The starting design is a 91-residue minibinder that lays its third and fourth helices against a cold-shock protein from a Magnetococcales bacterium. Every complex described here is a model, and every binding outcome is a prediction drawn from such models rather than a measurement.

Target sequence: MTKGIVKWFCANKGYGFIEPIDPEGSADIFIHLTAVERSGYDQLEKGQEVLFTLEDDPRKGRKSIVSVEVV

Starting design: RIRRLRRRIERLLEELRRRLTGKSAETIRSIMQRFEEMDEDDEDELEDIQYAFAQFAQKYASQFGPEAKRLADQIADLMGELYRAIRRRRQ

Computed backbone of the complex, before any changes:
Amino acid sequence: MTKGIVKWFCANKGYGFIEPIDPEGSADIFIHLTAVERSGYDQLEKGQEVLFTLEDDPRKGRKSIVSVEVV
Amino acid sequence: RIRRLRRRIERLLEELRRRLTGKSAETIRSIMQRFEEMDEDDEDELEDIQYAFAQFAQKYASQFGPEAKRLADQIADLMGELYRAIRRRRQ
């Protein structure tokens, strides 16, 4: 799992972005409400520290967040 | 409800496209094509379209005038509403 800080999340839009802590300076990572709900949360809030898991999306050949844990 | 939401999103995407030029307009045209080709109940494709639109909005935010910014925000909200409507249909 990788550490990050929730940059922003909007329940109405159904997504947000996480800013990775390690490595610093990494690009923000898109997180969809689907992964948040699968992890047991209704939404995320700006500033929350999270542990997240990236997996390859076979449809698009990109990684996506599949699970998240608020620390 | 899904059909009405799709029509609204399509109209707003075209309005946003008309306010843009160059690479940002090309990106919106690509998103419009994906959205138009998407099956009505394909929530996985909609999630990927939401990803593409979110990346677009973030990349070009500094170039948006007030109306383009308003349109982009409205489109994102409606795509979220569409996602929830599709998910309810699919359980």
């Amino acid at each position: 799992m990788t550490k990050g800080i929730v940059k922003w999340f909007c329940a109405n839009k159904g997504y947000g972005f996480i800013e990775p802590i390690d490595p610093e300076g990494s690009a923000d990572i898109f997180i969809h409400l689907t992964a948040v709900e699968r992890s047991g949360y209704d939404q995320l809030e700006k500033g929350q520290e999270v542990l997240f898991t990236l997996e390859d999306d076979p449809r698009k050949g990109r990684k996506s967040i599949v699970s998240v844990e608020v620390v | 409800r899904i059909r009405r939401l799709r029509r609204r999103i399509e109209r707003l995407l075209e309005e946003l496209r008309r306010r843009l030029t160059g690479k940002s307009a090309e990106t919106i045209r690509s998103i419009m094509q994906r959205f138009e080709e998407m099956d009505e109940d394909d929530e996985d494709e909609l999630e990927d379209i939401q990803y593409a639109f979110a990346q677009f909005a973030q990349k070009y935010a500094s170039q948006f005038g007030p109306e383009a910014k308003r349109l982009a925000d409205q489109i994102a909200d409606l795509m979220g509403e569409l996602y929830r409507a599709i998910r309810r249909r699919r359980q």

Helix 3 crosses the target's strands, with binder Y51, A54 and Q58 covering an aromatic patch formed by target Y15, F17 and F30. Nearby, binder D48 pairs with target K60 and R62. Helix 4 runs along the target loop holding N12 and K13 and reaches target H32, T34 and E37. This is the first working design, and each variant is built on the working design of the moment.

The first change, A54S, falls in helix 3, where alanine rests against target Y15, F17 and F30. The variant is predicted to engage the target about as strongly as the working design. Serine touches the same rings, and is probably small enough to fit in much the same way. Alanine stays.

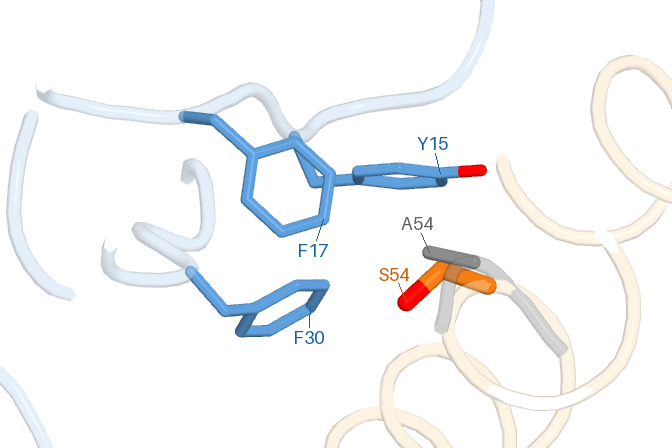
A54S beside target Y15, F17 and F30, with the old side chain gray, the new one orange and target residues blue. Dashes in these pictures mark polar contacts in a single prediction; the text counts only contacts that most of the models share.

Y51G+R84M alters both helices. Binder Y51 lies against target F30 and R62, while binder R84 hydrogen-bonds to the backbone of target N12. If the binder takes on this pair, its engagement will likely be severely impaired. Glycine hardly reaches the tyrosine's partners, and methionine only grazes target A11, N12 and L33. Binder Q50 also loses its bond to the target K13 backbone, and binder R34 comes close to the like-charged target R62. Losing either the ring or the hydrogen-bond donor could be costly, and the pair is dropped without showing which matters more.

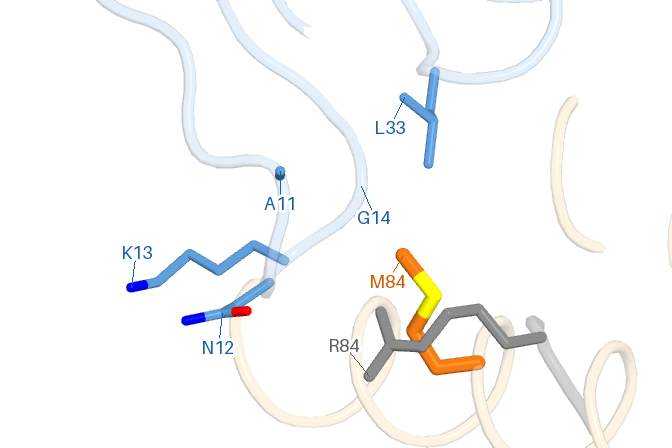
R84M with target A11, N12, K13, G14 and L33.

D44E lengthens an acidic side chain in helix 3 that only brushes target R59. Its predicted affinity shows no real departure from the working design. Glutamate keeps the charge and makes equally faint contact, so the extra reach appears to add little. It is not kept.

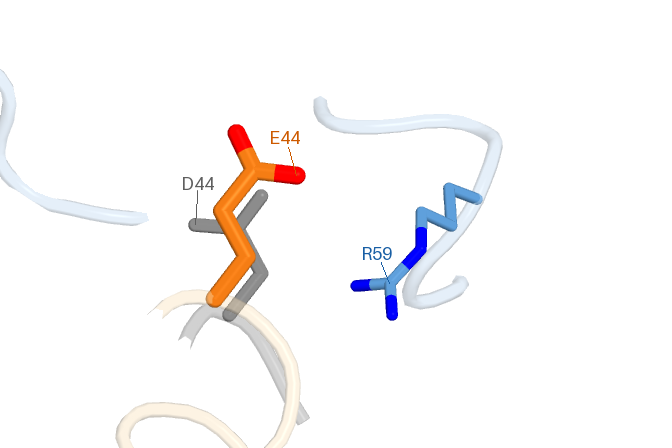
D44E near target R59.

A76E replaces a helix 4 alanine that sits against target K13. Set against the working design, this variant is a weaker binder in the models. Glutamate touches target K13 and Y15 and hydrogen-bonds to the latter, so on contacts alone it looks like a gain. The space may be too tight for a long, charged side chain, and alanine remains.

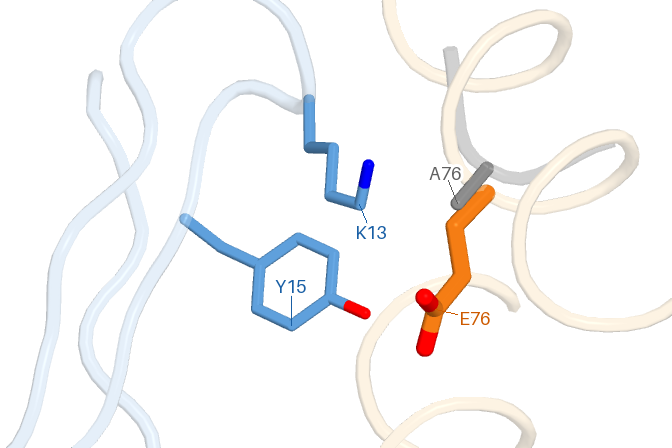
A76E with target K13 and Y15.

E45L+E81K exchanges two binder glutamates. E45 has no lasting contact with the target, and E81 just grazes target N12. The variant is expected to engage the target about as well as the working design does. Leucine stays clear of the target and lysine remains marginal, which suggests that these positions lie too far out to matter much. Neither change is adopted.

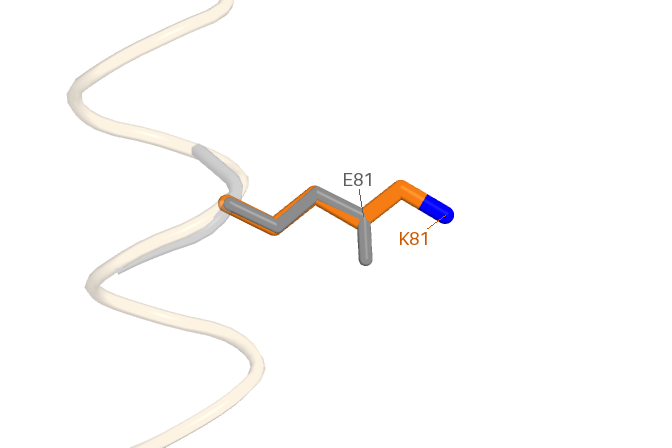
E81K, with no target residue close enough to be drawn.

R87H substitutes the helix 4 arginine that forms a salt bridge with target E37. With this change, engagement will likely be preserved. Histidine makes no consistent contact, while new salt bridges join binder D42 to target R59 and binder E47 to target K60. These may compensate, or the original bridge may contribute little. The working design keeps its arginine.

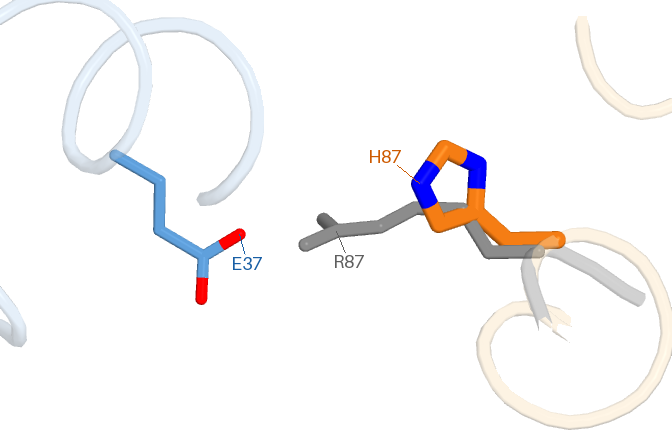
R87H and target E37.

A76G removes the methyl group that meets target K13. The affinity prediction is an improvement over the working design. Glycine only skims target K13 and Y15, but binder Q50 now settles against target Y15, and binder Y83 trades its hydrogen bond to target T34 for a packing contact. Although glycine usually costs a helix some stability, here it may let the two surfaces seat more comfortably. This variant becomes the working design.

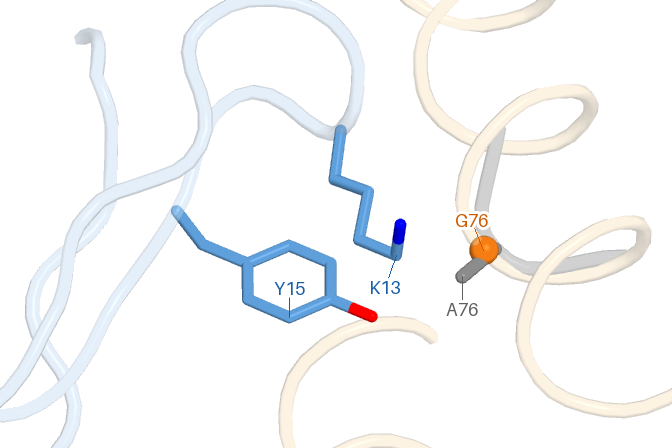
A76G next to target K13 and Y15.

D77W+G80E lies just along the same helix. Binder D77 forms a salt bridge with target K13, and binder G80 makes faint contact with target N12 and K13. Compared with the working design, the variant is a far weaker predicted binder. Both new side chains press on N12 and K13, and glutamate also reaches target G14. The salt bridge disappears, as do the bond from binder R84 to the N12 backbone and the packing gained with G76. Crowding of the loop and the lost charge pair are both plausible causes, and the pair is discarded.

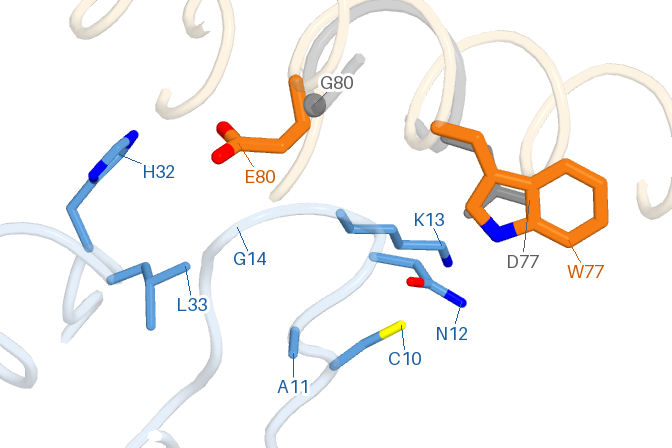
D77W+G80E beside the target loop from C10 to G14, with target H32 and L33.

D48W+A54I modifies helix 3. In the working design, binder D48 forms salt bridges with target R59 and R62 and touches K60, while binder A54 faces the aromatic patch. The variant is modelled as engaging the target less strongly. Tryptophan keeps the K60 contact but cannot pair with the arginines. Isoleucine meets the same rings as alanine, yet binder Q55 leaves target F17 and binder Q58 loses its bond to target D28. The branched side chain may prop the helix away, though the lost charge could equally explain the decline. Neither change is kept.

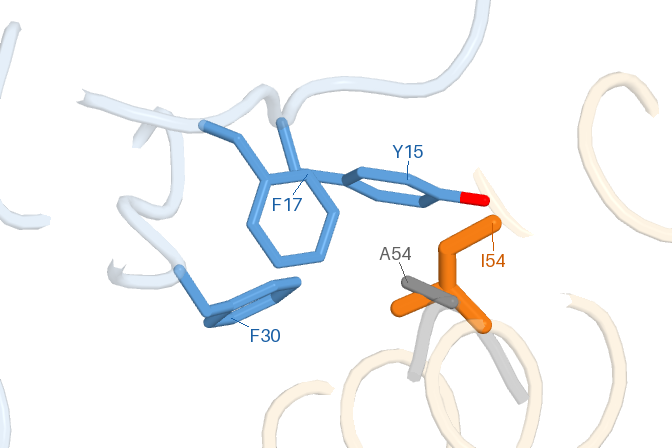
A54I against target Y15, F17 and F30.

G76P replaces the glycine that skims target K13 and Y15. If the binder takes on proline here, its engagement will likely be badly impaired. Proline contacts both residues more fully, but binder Q50, Q55 and Y83 lose their packing with target Y15, F17 and T34, respectively. The ring probably fills space the target needs, and its lack of a backbone NH may disturb the helix. Glycine stays.

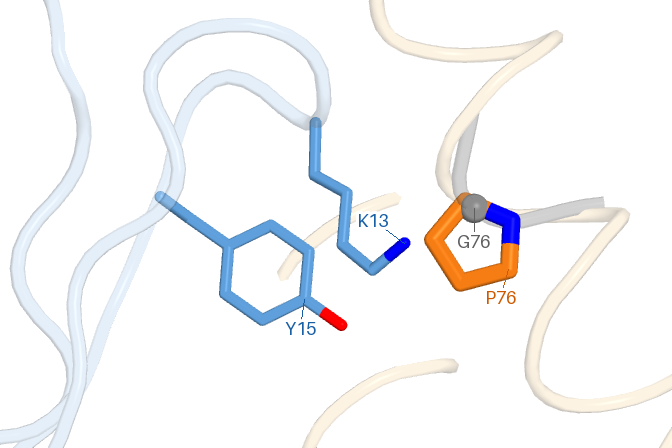
G76P with target K13 and Y15.

E47D+G76A shortens the binder glutamate that lies against target H32 and hydrogen-bonds to T34, and restores alanine where glycine skims target K13 and Y15. Predicted affinity declines from that of the working design. Aspartate still touches H32 but no longer bonds to T34, and the packing that arrived with glycine is undone. Since alanine has already compared unfavorably with glycine, it could account for the result without any cost from E47D. The pair is set aside.

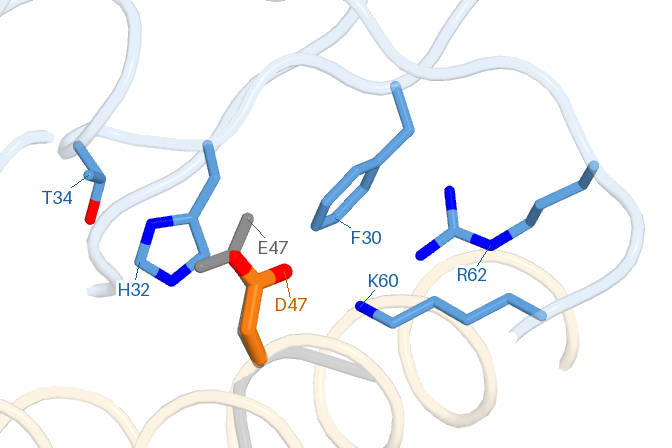
E47D among target F30, H32, T34, K60 and R62.

F53Y+Q55L changes a helix 3 phenylalanine that grazes target Y15 and a glutamine that rests on target F17. Set against the working design, the variant is a roughly equivalent binder by prediction. Tyrosine stays peripheral and leucine keeps the F17 contact. A more hydrophobic partner for that ring brings no evident benefit in this pairing, and the working design is unchanged.

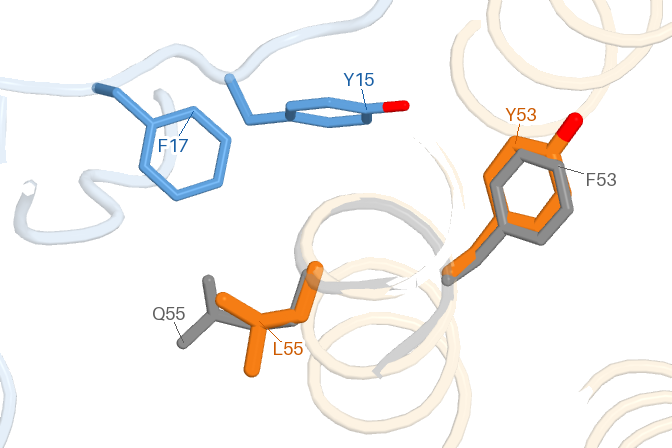
F53Y+Q55L with target Y15 and F17.

Y83I replaces the helix 4 tyrosine that lies across target H32 and T34. The variant is predicted to engage the target less strongly than the working design. Isoleucine makes no lasting contact, and binder R87 loses its bridge to target E37, although binder D77 and R84 gain hydrogen bonds to target N12. A short, branched side chain apparently cannot span the gap that the ring fills, so tyrosine is retained.

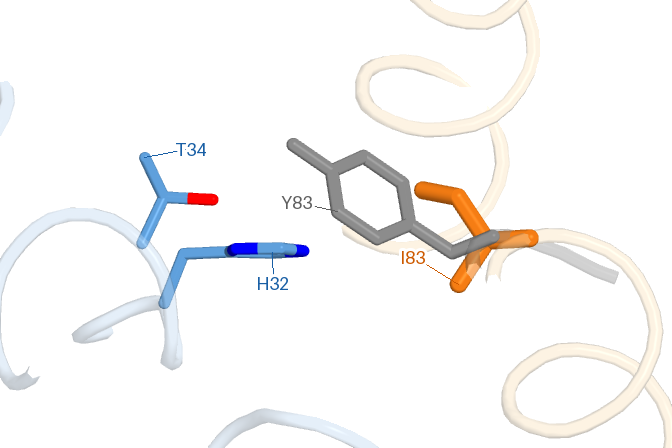
Y83I with target H32 and T34.

Y83E puts an acid in place of that same ring over target H32 and T34. With this change, engagement will likely be impaired. Glutamate hydrogen-bonds to H32 but gives up the packing against both residues. A polar bond seems a poor substitute for a broad, flat surface here, and the change is not kept.

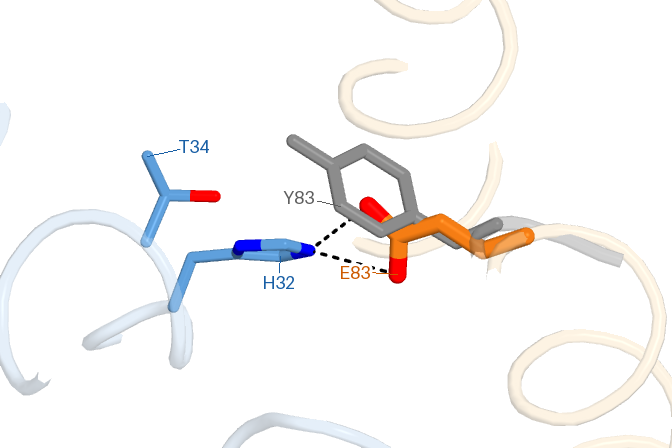
Y83E with target H32 and T34.

Q55N+Y83F shortens the binder glutamine on target F17 and takes the hydroxyl off the binder ring over target H32 and T34. The affinity prediction improves on the working design. Asparagine and phenylalanine keep their predecessors' partners, so the contacts do not explain the gain. Phenylalanine may spare the cost of burying a hydroxyl that no longer bonds to T34, but neither change is tested alone. Both enter the working design.

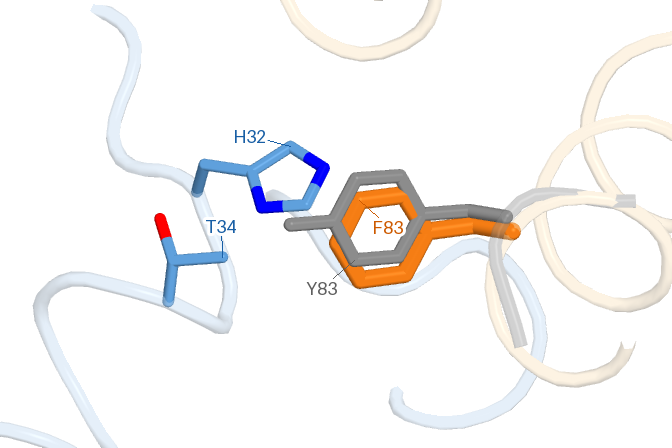
Y83F against target H32 and T34.

D44E+E47Q alters the binder aspartate that brushes target R59 and the binder glutamate that touches target H32 and bonds to T34. Relative to the working design, the variant is expected to be about an equal binder. Both new residues keep those contacts, and binder Q58 gains a hydrogen bond to target W8. Position 47 therefore appears not to need a negative charge. The pair is not carried forward.

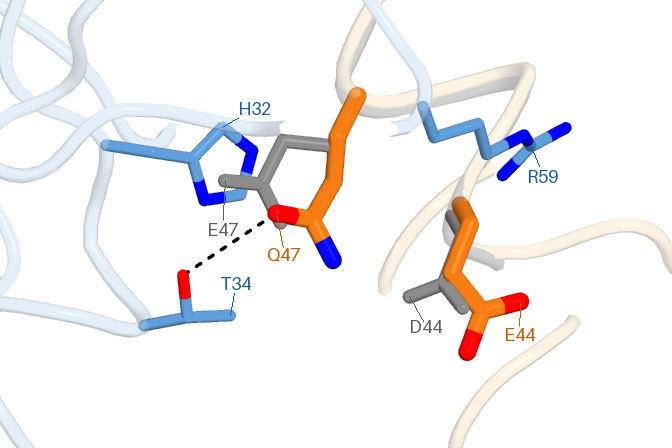
D44E+E47Q with target H32, T34 and R59.

The best design overall is the starting sequence with Q55N+A76G+Y83F. It is predicted to bind more strongly than the start, and its interface is modelled with confidence.

Final design: RIRRLRRRIERLLEELRRRLTGKSAETIRSIMQRFEEMDEDDEDELEDIQYAFANFAQKYASQFGPEAKRLADQIGDLMGELFRAIRRRRQ

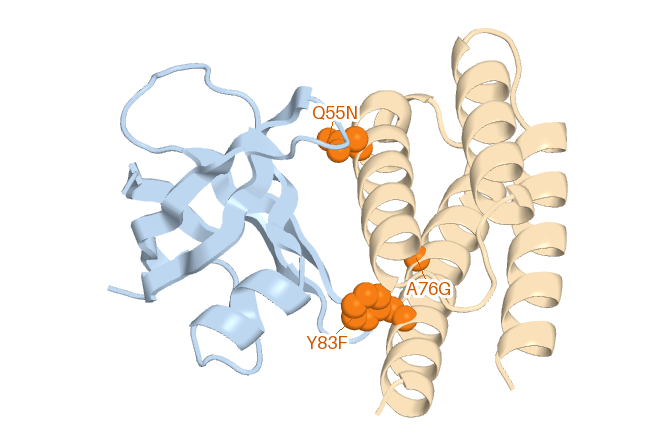
The whole final complex, with the target pale blue, the binder pale orange and the side chains that differ from the start shown as orange spheres.

The predictions favor a binder that covers the target's aromatic patch while leaving room for the K13 loop. On helix 3, that means a small residue at 54, alanine or serine, with Y51 against target F30 and R62 and asparagine at 55 on target F17. Binder Q50 and Q58 supply hydrogen bonds, and glutamate or glutamine at 47 reaches target H32 and T34. On helix 4, the models prefer glycine at 76 and an aromatic ring at 83, with phenylalanine in the best design.

They also favor retaining the acids that face the target's basic residues, D48 toward K60 and R62 and D73 and D77 toward K13, along with R84 at the N12 backbone, although none of these is tested alone. Binder positions 44, 45, 81 and 87 tolerate the changes tried. The things to avoid are larger side chains or proline at 76, loss of the ring at 83 and, on the evidence of paired changes only, added bulk at 54 or 80 and loss of the ring at 51.